Interface variants of a nanobody against the methyltransferase CheR

The nanobody covers a patch of CheR, a chemotaxis protein methyltransferase from Archangiaceae, where a helix lies beside an exposed β-strand. The helix presents nonpolar side chains followed by glutamates, while the strand offers backbone groups for hydrogen bonding.

Target sequence: MENSGTPHRSVLLVEDDPANWLTLSAVLEEAGFTVAVAESLPQAGQLLEGQPRYDAVLMDWSLGDGDARELIPLVRRRVPAAKIVLVSGQGRAAPPVQVDAVFHKGAHVDELLACLERLLSPGRG

Starting nanobody sequence: QLQLVESGGGLVQAGGSMRLSCAASRNIADLLLGWHRQAPGKQRELVAKIVKDTHYYADSVKGRFTISRDNTKNTVYLQMNSLKVEDTAVYYCAAKNKLELGPYWGQGTQVTVSS

Structure prediction before any mutation:
């Protein structure tokens, strides 16, 4: 267990396709994040209703069992400090939704990492 | 508790092959399993992951390394072919439930590739 000196930033990734979440979790872990994965809305809901400690929640817009945006109110209630990043496919701008950023699946993963670094950087408070 | 023990490391000539094994103390069928490596003076980096039938490989090892598992032996493997000097590192096995943030780690096995 590596706990010394460097804060581990935690991410909940909501994604139902194992190929996608294996890849995204690998990229995030290489960048120093710790990642938990929920493959469904009920799984994500259970994690968020528990004792959640996530710095960011990455939501694939299109899950097989529904719209991951349904989780936004729960995240805001249970983990109000968490940044929400919506992961979407190519296409038109989504309807207005209160998220901190949108990552388009066609973009390079370095853009996702840069986005997370900006969102999670300590601000001047 | 999950305990992981790596084996199979050692000295190998560049271009050679080596197979690493990682024995787990309990059932691995539903676990996210992986291999990582750490070269001297560098950060630990991901090499490969497997969950059920889905695999992921770092670009630096694609086509040369293969991760696999044997659920009846609670063992995960890394077959390393076409080894290069830059593959020299301590290799670590990792396993976790995907719903959890952190993995359990093995103690590592040294792989040294000589030119």
């Amino acid at each position: 267990m590596e706990n010394s000196g460097t804060p581990h930033r935690s991410v909940l990734l909501v994604e139902d396709d194992p190929a996608n979440w294996l890849t995204l979790s690998a990229v995030l872990e290489e960048a120093g994040f710790t990642v938990a994965v929920a493959e469904s809305l009920p799984q994500a809901g259970q994690l968020l209703e528990g004792q959640p400690r996530y710095d960011a929640v990455l939501m694939d817009w299109s899950l097989g069992d529904g719209d991951a945006r349904e989780l936004i109110p729960l995240v805001r209630r249970r983990v109000p400090a968490a940044k929400i990043v919506l992961v979407s496919g190519q296409g038109r701008a989504a309807p207005p939704v209160q998220v901190d950023a949108v990552f388009h699946k066609g973009a390079h993963v370095d853009e996702l990492l840069a986005c997370l670094e900006r969102l999670l950087s300590p601000g001047r408070g | 508790q999950l305990q992981l023990v790596e084996s199979g490391g050692g000295l190998v000539q560049a271009g050679g092959s080596m197979r690493l094994s990682c024995a787990a103390s309990r059932n691995i069928a539903d676990l996210l399993l992986g291999w990582h490596r750490q070269a001297p003076g560098k950060q630990r980096e991901l090499v490969a992951k497997i969950v059920k039938d889905t695999h992921y490989y770092a670009d630096s090892v694609k086509g040369r390394f293969t991760i696999s598992r044997d659920n009846t032996k609670n063992t995960v493997y890394l077959q390393m072919n076409s080894l290069k000097v830059e593959d020299t590192a301590v290799y670590y096995c990792a396993a976790k439930n995907k719903l959890e943030l952190g993995p359990y780690w093995g103690q590592g096995t040294q792989v040294t590739v000589s030119s």

All structures and binding effects described here are computed, and none has been checked by experiment. Numbering is sequential along each chain and follows no antibody scheme. Swaps always refer to the nanobody, and each trial is made on, and compared with, the best design so far, called the baseline.

In trial 1, L32→V/Y56→L gives stronger predicted binding. Position 32 in CDR1 stays against target W21 despite its smaller side chain. In CDR2, leucine 56 rests on target L22, whereas the tyrosine lay over T23 and A26. That nonpolar pairing may help, although neither swap is tested alone. Both enter the baseline.

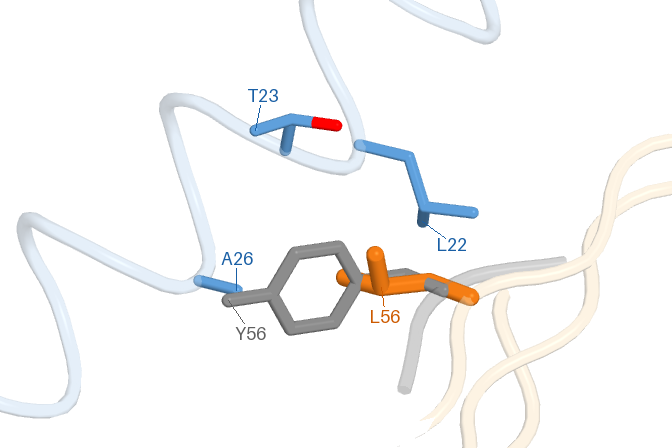
Y56→L beside target L22, T23 and A26, with the old side chain gray, the new one orange and target residues blue. Dashes in these pictures mark polar contacts in a single prediction; the discussion ignores those that don't recur across predictions.

Trial 2, V51→Y/H55→T, yields a better predicted binder. The CDR2 tyrosine keeps valine's contacts with target W21 and L22 and also reaches P18, while position 55 goes from grazing L22 to having no steady partner. Binder K98 gains a hydrogen bond to target Q43. Broader coverage of the helix by the ring is a plausible reason, and both swaps are carried forward.

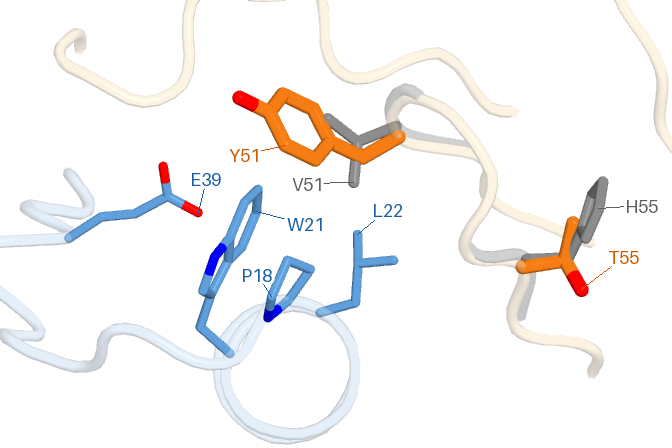
V51→Y/H55→T with target P18, W21, L22 and E39.

For Y51→F/K96→R in trial 3, the predicted effect is negative. Phenylalanine covers the same helix residues, and arginine in CDR3 preserves lysine's salt bridge to target E29 and hydrogen bond to the V35 backbone. Binder L101 loses touch with target Y54, but the contacts otherwise offer little explanation. The baseline stands.

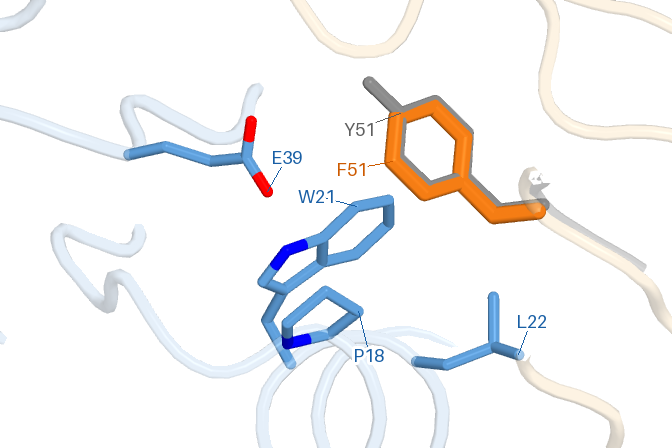
Y51→F near target P18, W21, L22 and E39.

Trial 4 combines Y51→F/L101→I, and predicted binding is weaker. The ring at 51 keeps its partners. In CDR3, however, leucine spans target S10, T34, V35, A36 and Y54, while isoleucine reaches only T34. Branching next to the backbone may fit this site poorly. Neither swap is kept.

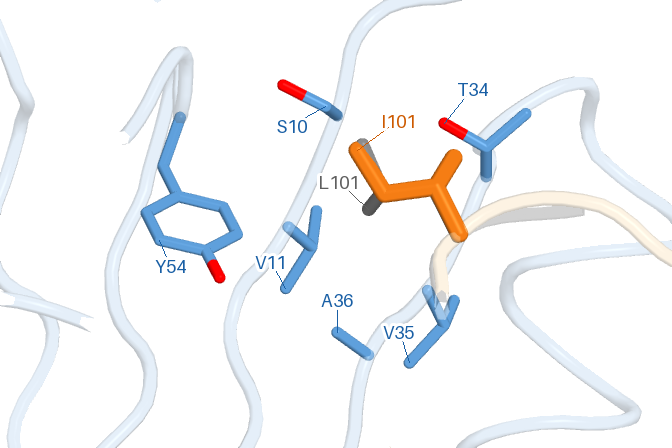
L101→I with target S10, T34, V35, A36 and Y54.

With K96→H/K98→Y in trial 5, the design is far less likely to bind, by the model. Histidine 96 loses the links to target E29 and V35. Tyrosine 98 keeps the backbone pairing with target V37 and adds contacts, including a hydrogen bond to E29, but gives up lysine's salt bridge to E39 and bond to Q43. Binder L101 also loses much of its packing. Removing two positive charges beside target glutamates probably outweighs the gains, and the baseline is retained.

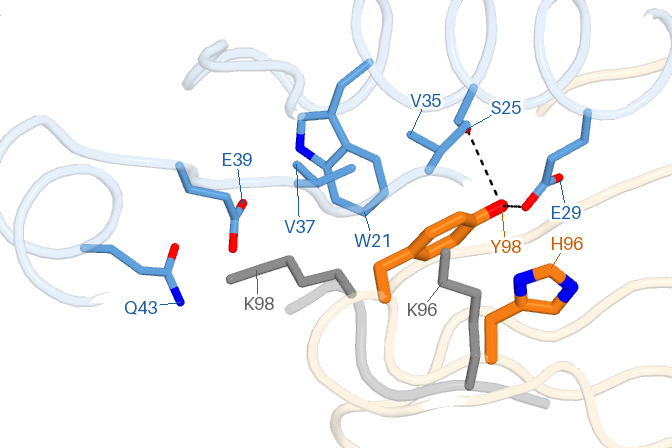
K96→H/K98→Y among target W21, S25, E29, V35, V37, E39 and Q43.

K96→R/L99→G, in trial 6, leaves predicted binding about the same. Arginine reproduces lysine's bonds to target E29 and V35. Glycine in CDR3 gives up leucine's packing against target Q43 and L47, and binder K98 loses its bond to Q43, which suggests that these contacts are dispensable. The baseline does not change.

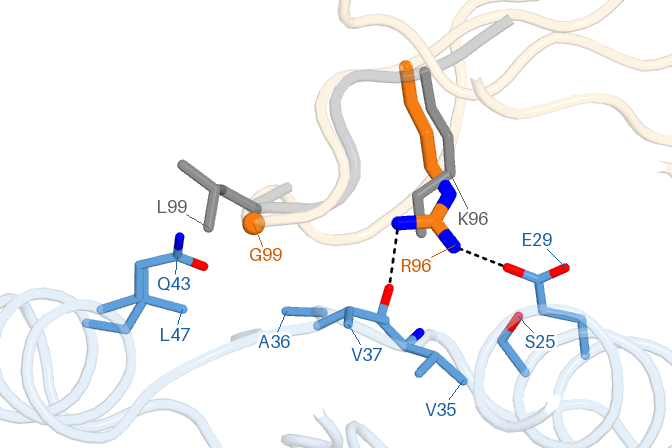
K96→R/L99→G with target E29, V35, Q43 and L47.

Trial 7 introduces T54→V/L99→G, with a positive predicted effect. In CDR2, valine meets the same target residues as threonine, P18, A19 and L22, but offers a methyl in place of a hydroxyl, which may better suit this nonpolar patch. Glycine again sheds the packing at target Q43 and L47. Binder K96 loses its salt bridge to target E29, and K98 its bond to Q43. Neither swap is isolated, and the pair joins the baseline.

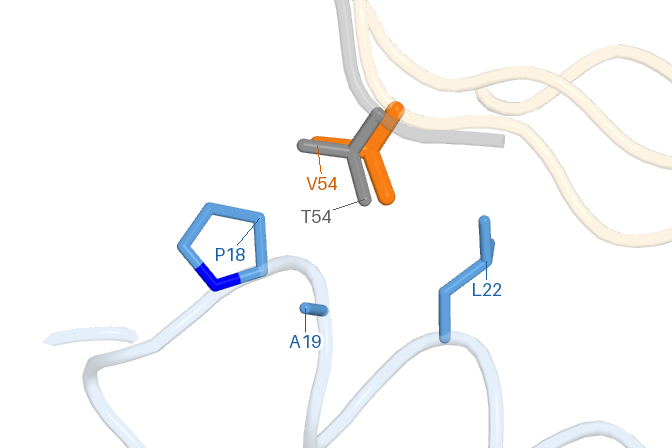
T54→V against target P18, A19 and L22.

The L56→Q/L101→F variant of trial 8 is a poorer predicted binder. Glutamine still touches target L22 but brings a polar amide to a nonpolar partner. Phenylalanine covers the same residues as leucine 101, yet lacks the backbone hydrogen bond to target V35 present in the current baseline. Either change could be responsible, and both are dropped.

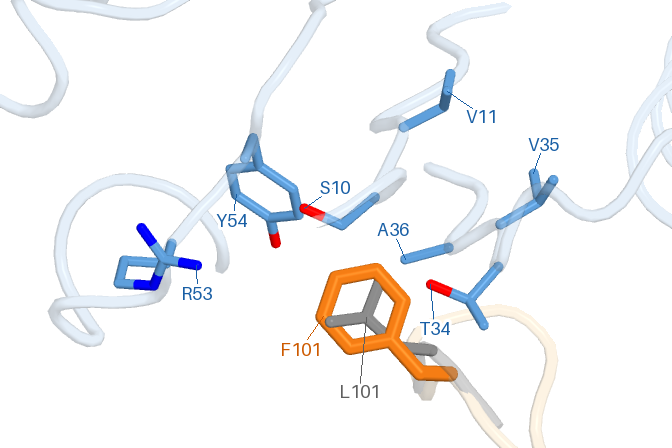
L101→F beside target S10, T34, V35, A36 and Y54.

Predicted binding is much weaker with V54→A/K96→T in trial 9. Alanine only brushes target L22, leaving P18 and A19 behind. Threonine 96 makes no steady contact, and both binder 96 and L101 lose their hydrogen bonds to target V35. The shorter side chains appear to loosen the hold on helix and strand together, so the baseline stays.

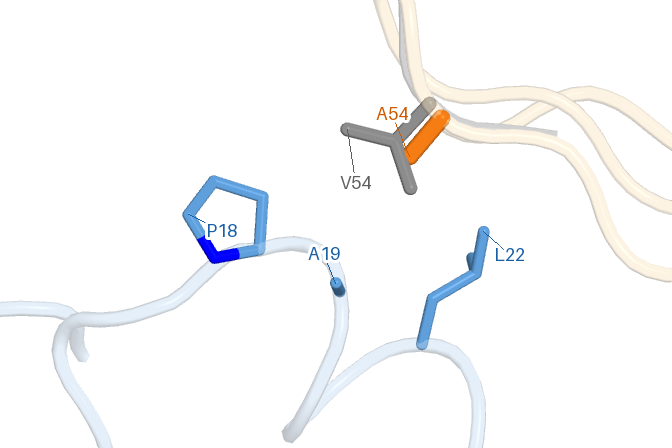
V54→A with target P18, A19 and L22.

In trial 10, E100→D/L101→W makes binding less likely, by the model. Either acid at CDR3 position 100 sits at the fringe of the interface. Tryptophan gains a hydrogen bond to target Q51 but loses both packing and backbone pairing with V35, while binder V54 slips from target L22. The indole may be too bulky to let the loop lie along the strand. The pair is set aside.

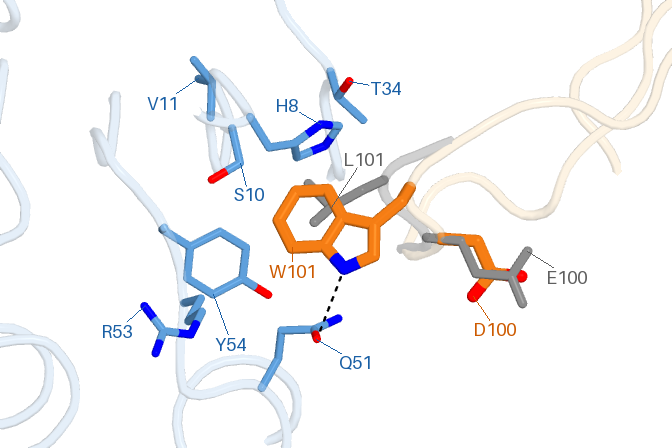
E100→D/L101→W near target S10, T34, Q51 and Y54.

Trial 11, G99→I/L101→P, has a negative predicted effect. Isoleucine packs against target Q43 and L47, and binder K96 and K98 regain their links to target E29 and Q43. Proline, however, only skims target T34 and V35 and has no backbone NH to donate. Losing leucine's packing and backbone bond probably costs more than is recovered, and the baseline holds.

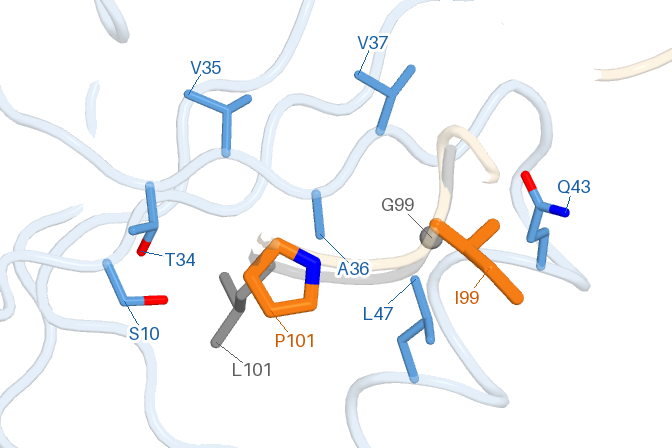
G99→I/L101→P with target T34, V35, Q43 and L47.

Y51→N/G99→E weakens predicted binding in trial 12. Asparagine keeps target W21 but no longer reaches P18. Glutamate lies against target Q43 and L47 and hydrogen-bonds to Q43. These additions may fail to make up for the missing ring, or may carry a cost of their own. Neither swap is adopted.

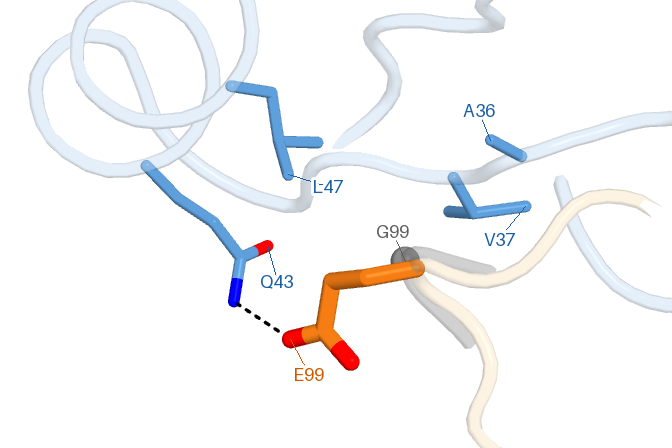
G99→E beside target A36, V37, Q43 and L47.

Trial 13 pairs Y51→F/K96→F and gives a far poorer predicted binder. Position 51 loses target P18, and phenylalanine 96 cannot replace lysine's hydrogen bond to the target V35 backbone. Binder L101 also loses its bond to V35, and K98 its packing on target V37. As in trials 5 and 9, the large drop accompanies loss of a long, positive side chain at 96, though always alongside another swap. The baseline remains.

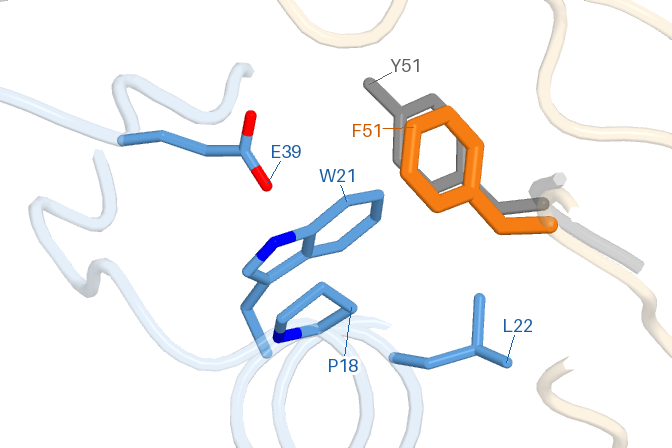
Y51→F with target P18, W21, L22 and E39.

For Y51→G/E100→R in trial 14, the predicted effect is strongly negative. Glycine abandons target P18 and W21, while arginine stays as peripheral as glutamate was. Binder K96 recovers its salt bridge to target E29, but L101 loses its backbone bond to V35. The missing ring is a likely cause, although the charge reversal may contribute. Both swaps are discarded.

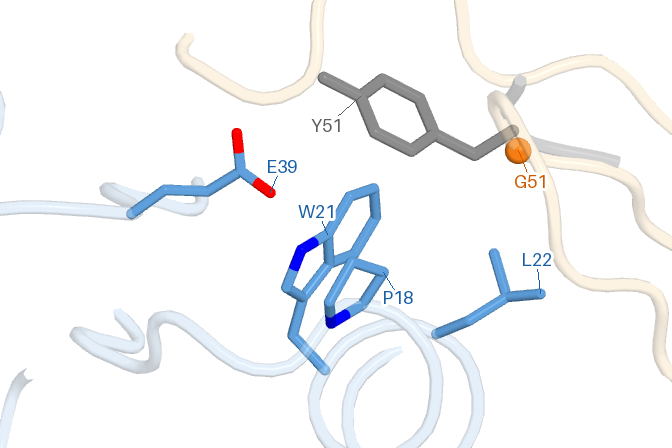
Y51→G near target P18, W21, L22 and E39.

In trial 15, the Y51→H/G99→L design is less likely to bind, by the model. The smaller, more polar ring touches target W21 but not P18. Leucine reaches target Q43 and binder K96 pairs with target E29 again, apparently without enough benefit to compensate. The baseline is kept.

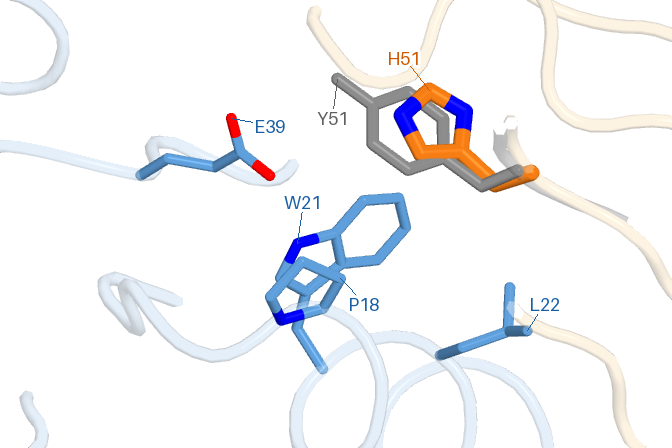
Y51→H alongside target P18, W21, L22 and E39.

Trial 16, V54→W/E100→L, results in weaker predicted binding. Tryptophan retains target P18 and A19 but loses L22. Leucine 100 settles on target S10, T34, A36 and Y54, while binder L101 loses S10 and T34, suggesting that the neighbouring leucines compete for one surface. Binder K98 also stops packing against target E39. Neither swap is retained.

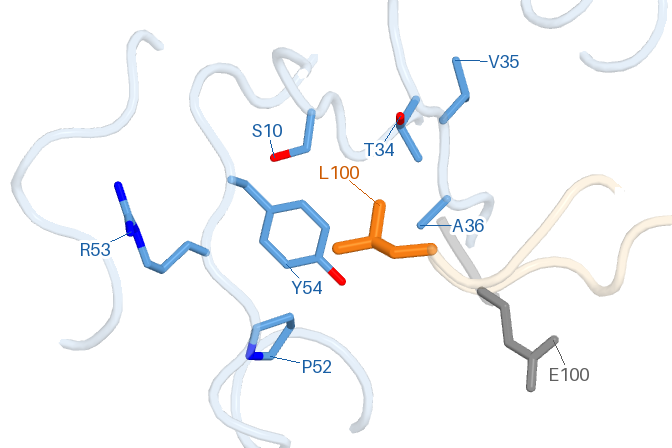
E100→L with target S10, T34, A36 and Y54.

The best design overall comes from trial 7 and carries L32→V/V51→Y/T54→V/H55→T/Y56→L/L99→G. It is a far better predicted binder than the start, and its interface is modelled with confidence.

Final nanobody sequence: QLQLVESGGGLVQAGGSMRLSCAASRNIADLVLGWHRQAPGKQRELVAKIYKDVTLYADSVKGRFTISRDNTKNTVYLQMNSLKVEDTAVYYCAAKNKGELGPYWGQGTQVTVSS

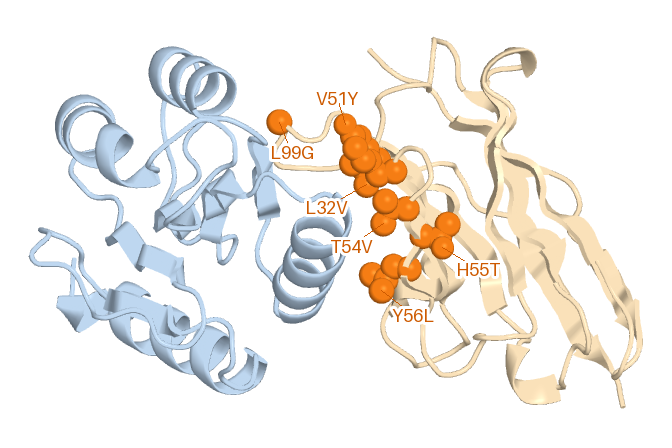
The final complex, with the target pale blue, the nanobody pale orange and side chains that differ from the start as orange spheres.

On the target helix, the predictions favor nonpolar coverage: binder tyrosine 51 over target P18 and W21, valine 54 on P18, A19 and L22, and aliphatic residues at 32 and 56 against W21 and L22, respectively. Binder K49 adds a salt bridge to target E29, and framework L46 a backbone hydrogen bond to E30, though neither is varied.

Along the strand, they favor a long, positive side chain at binder 96 that reaches the target V35 backbone, lysine 98 paired through its backbone with target V37 and lying beside E39, and leucine 101 combining broad packing with a backbone bond to V35. Glycine suffices at 99, and extra contacts from 99 or 100 bring no evident gain. Because the swaps come in pairs, these preferences are inferences, but the predictions argue against replacing tyrosine 51, making 54 much smaller or larger, removing the charge at 96, or changing the shape of leucine 101.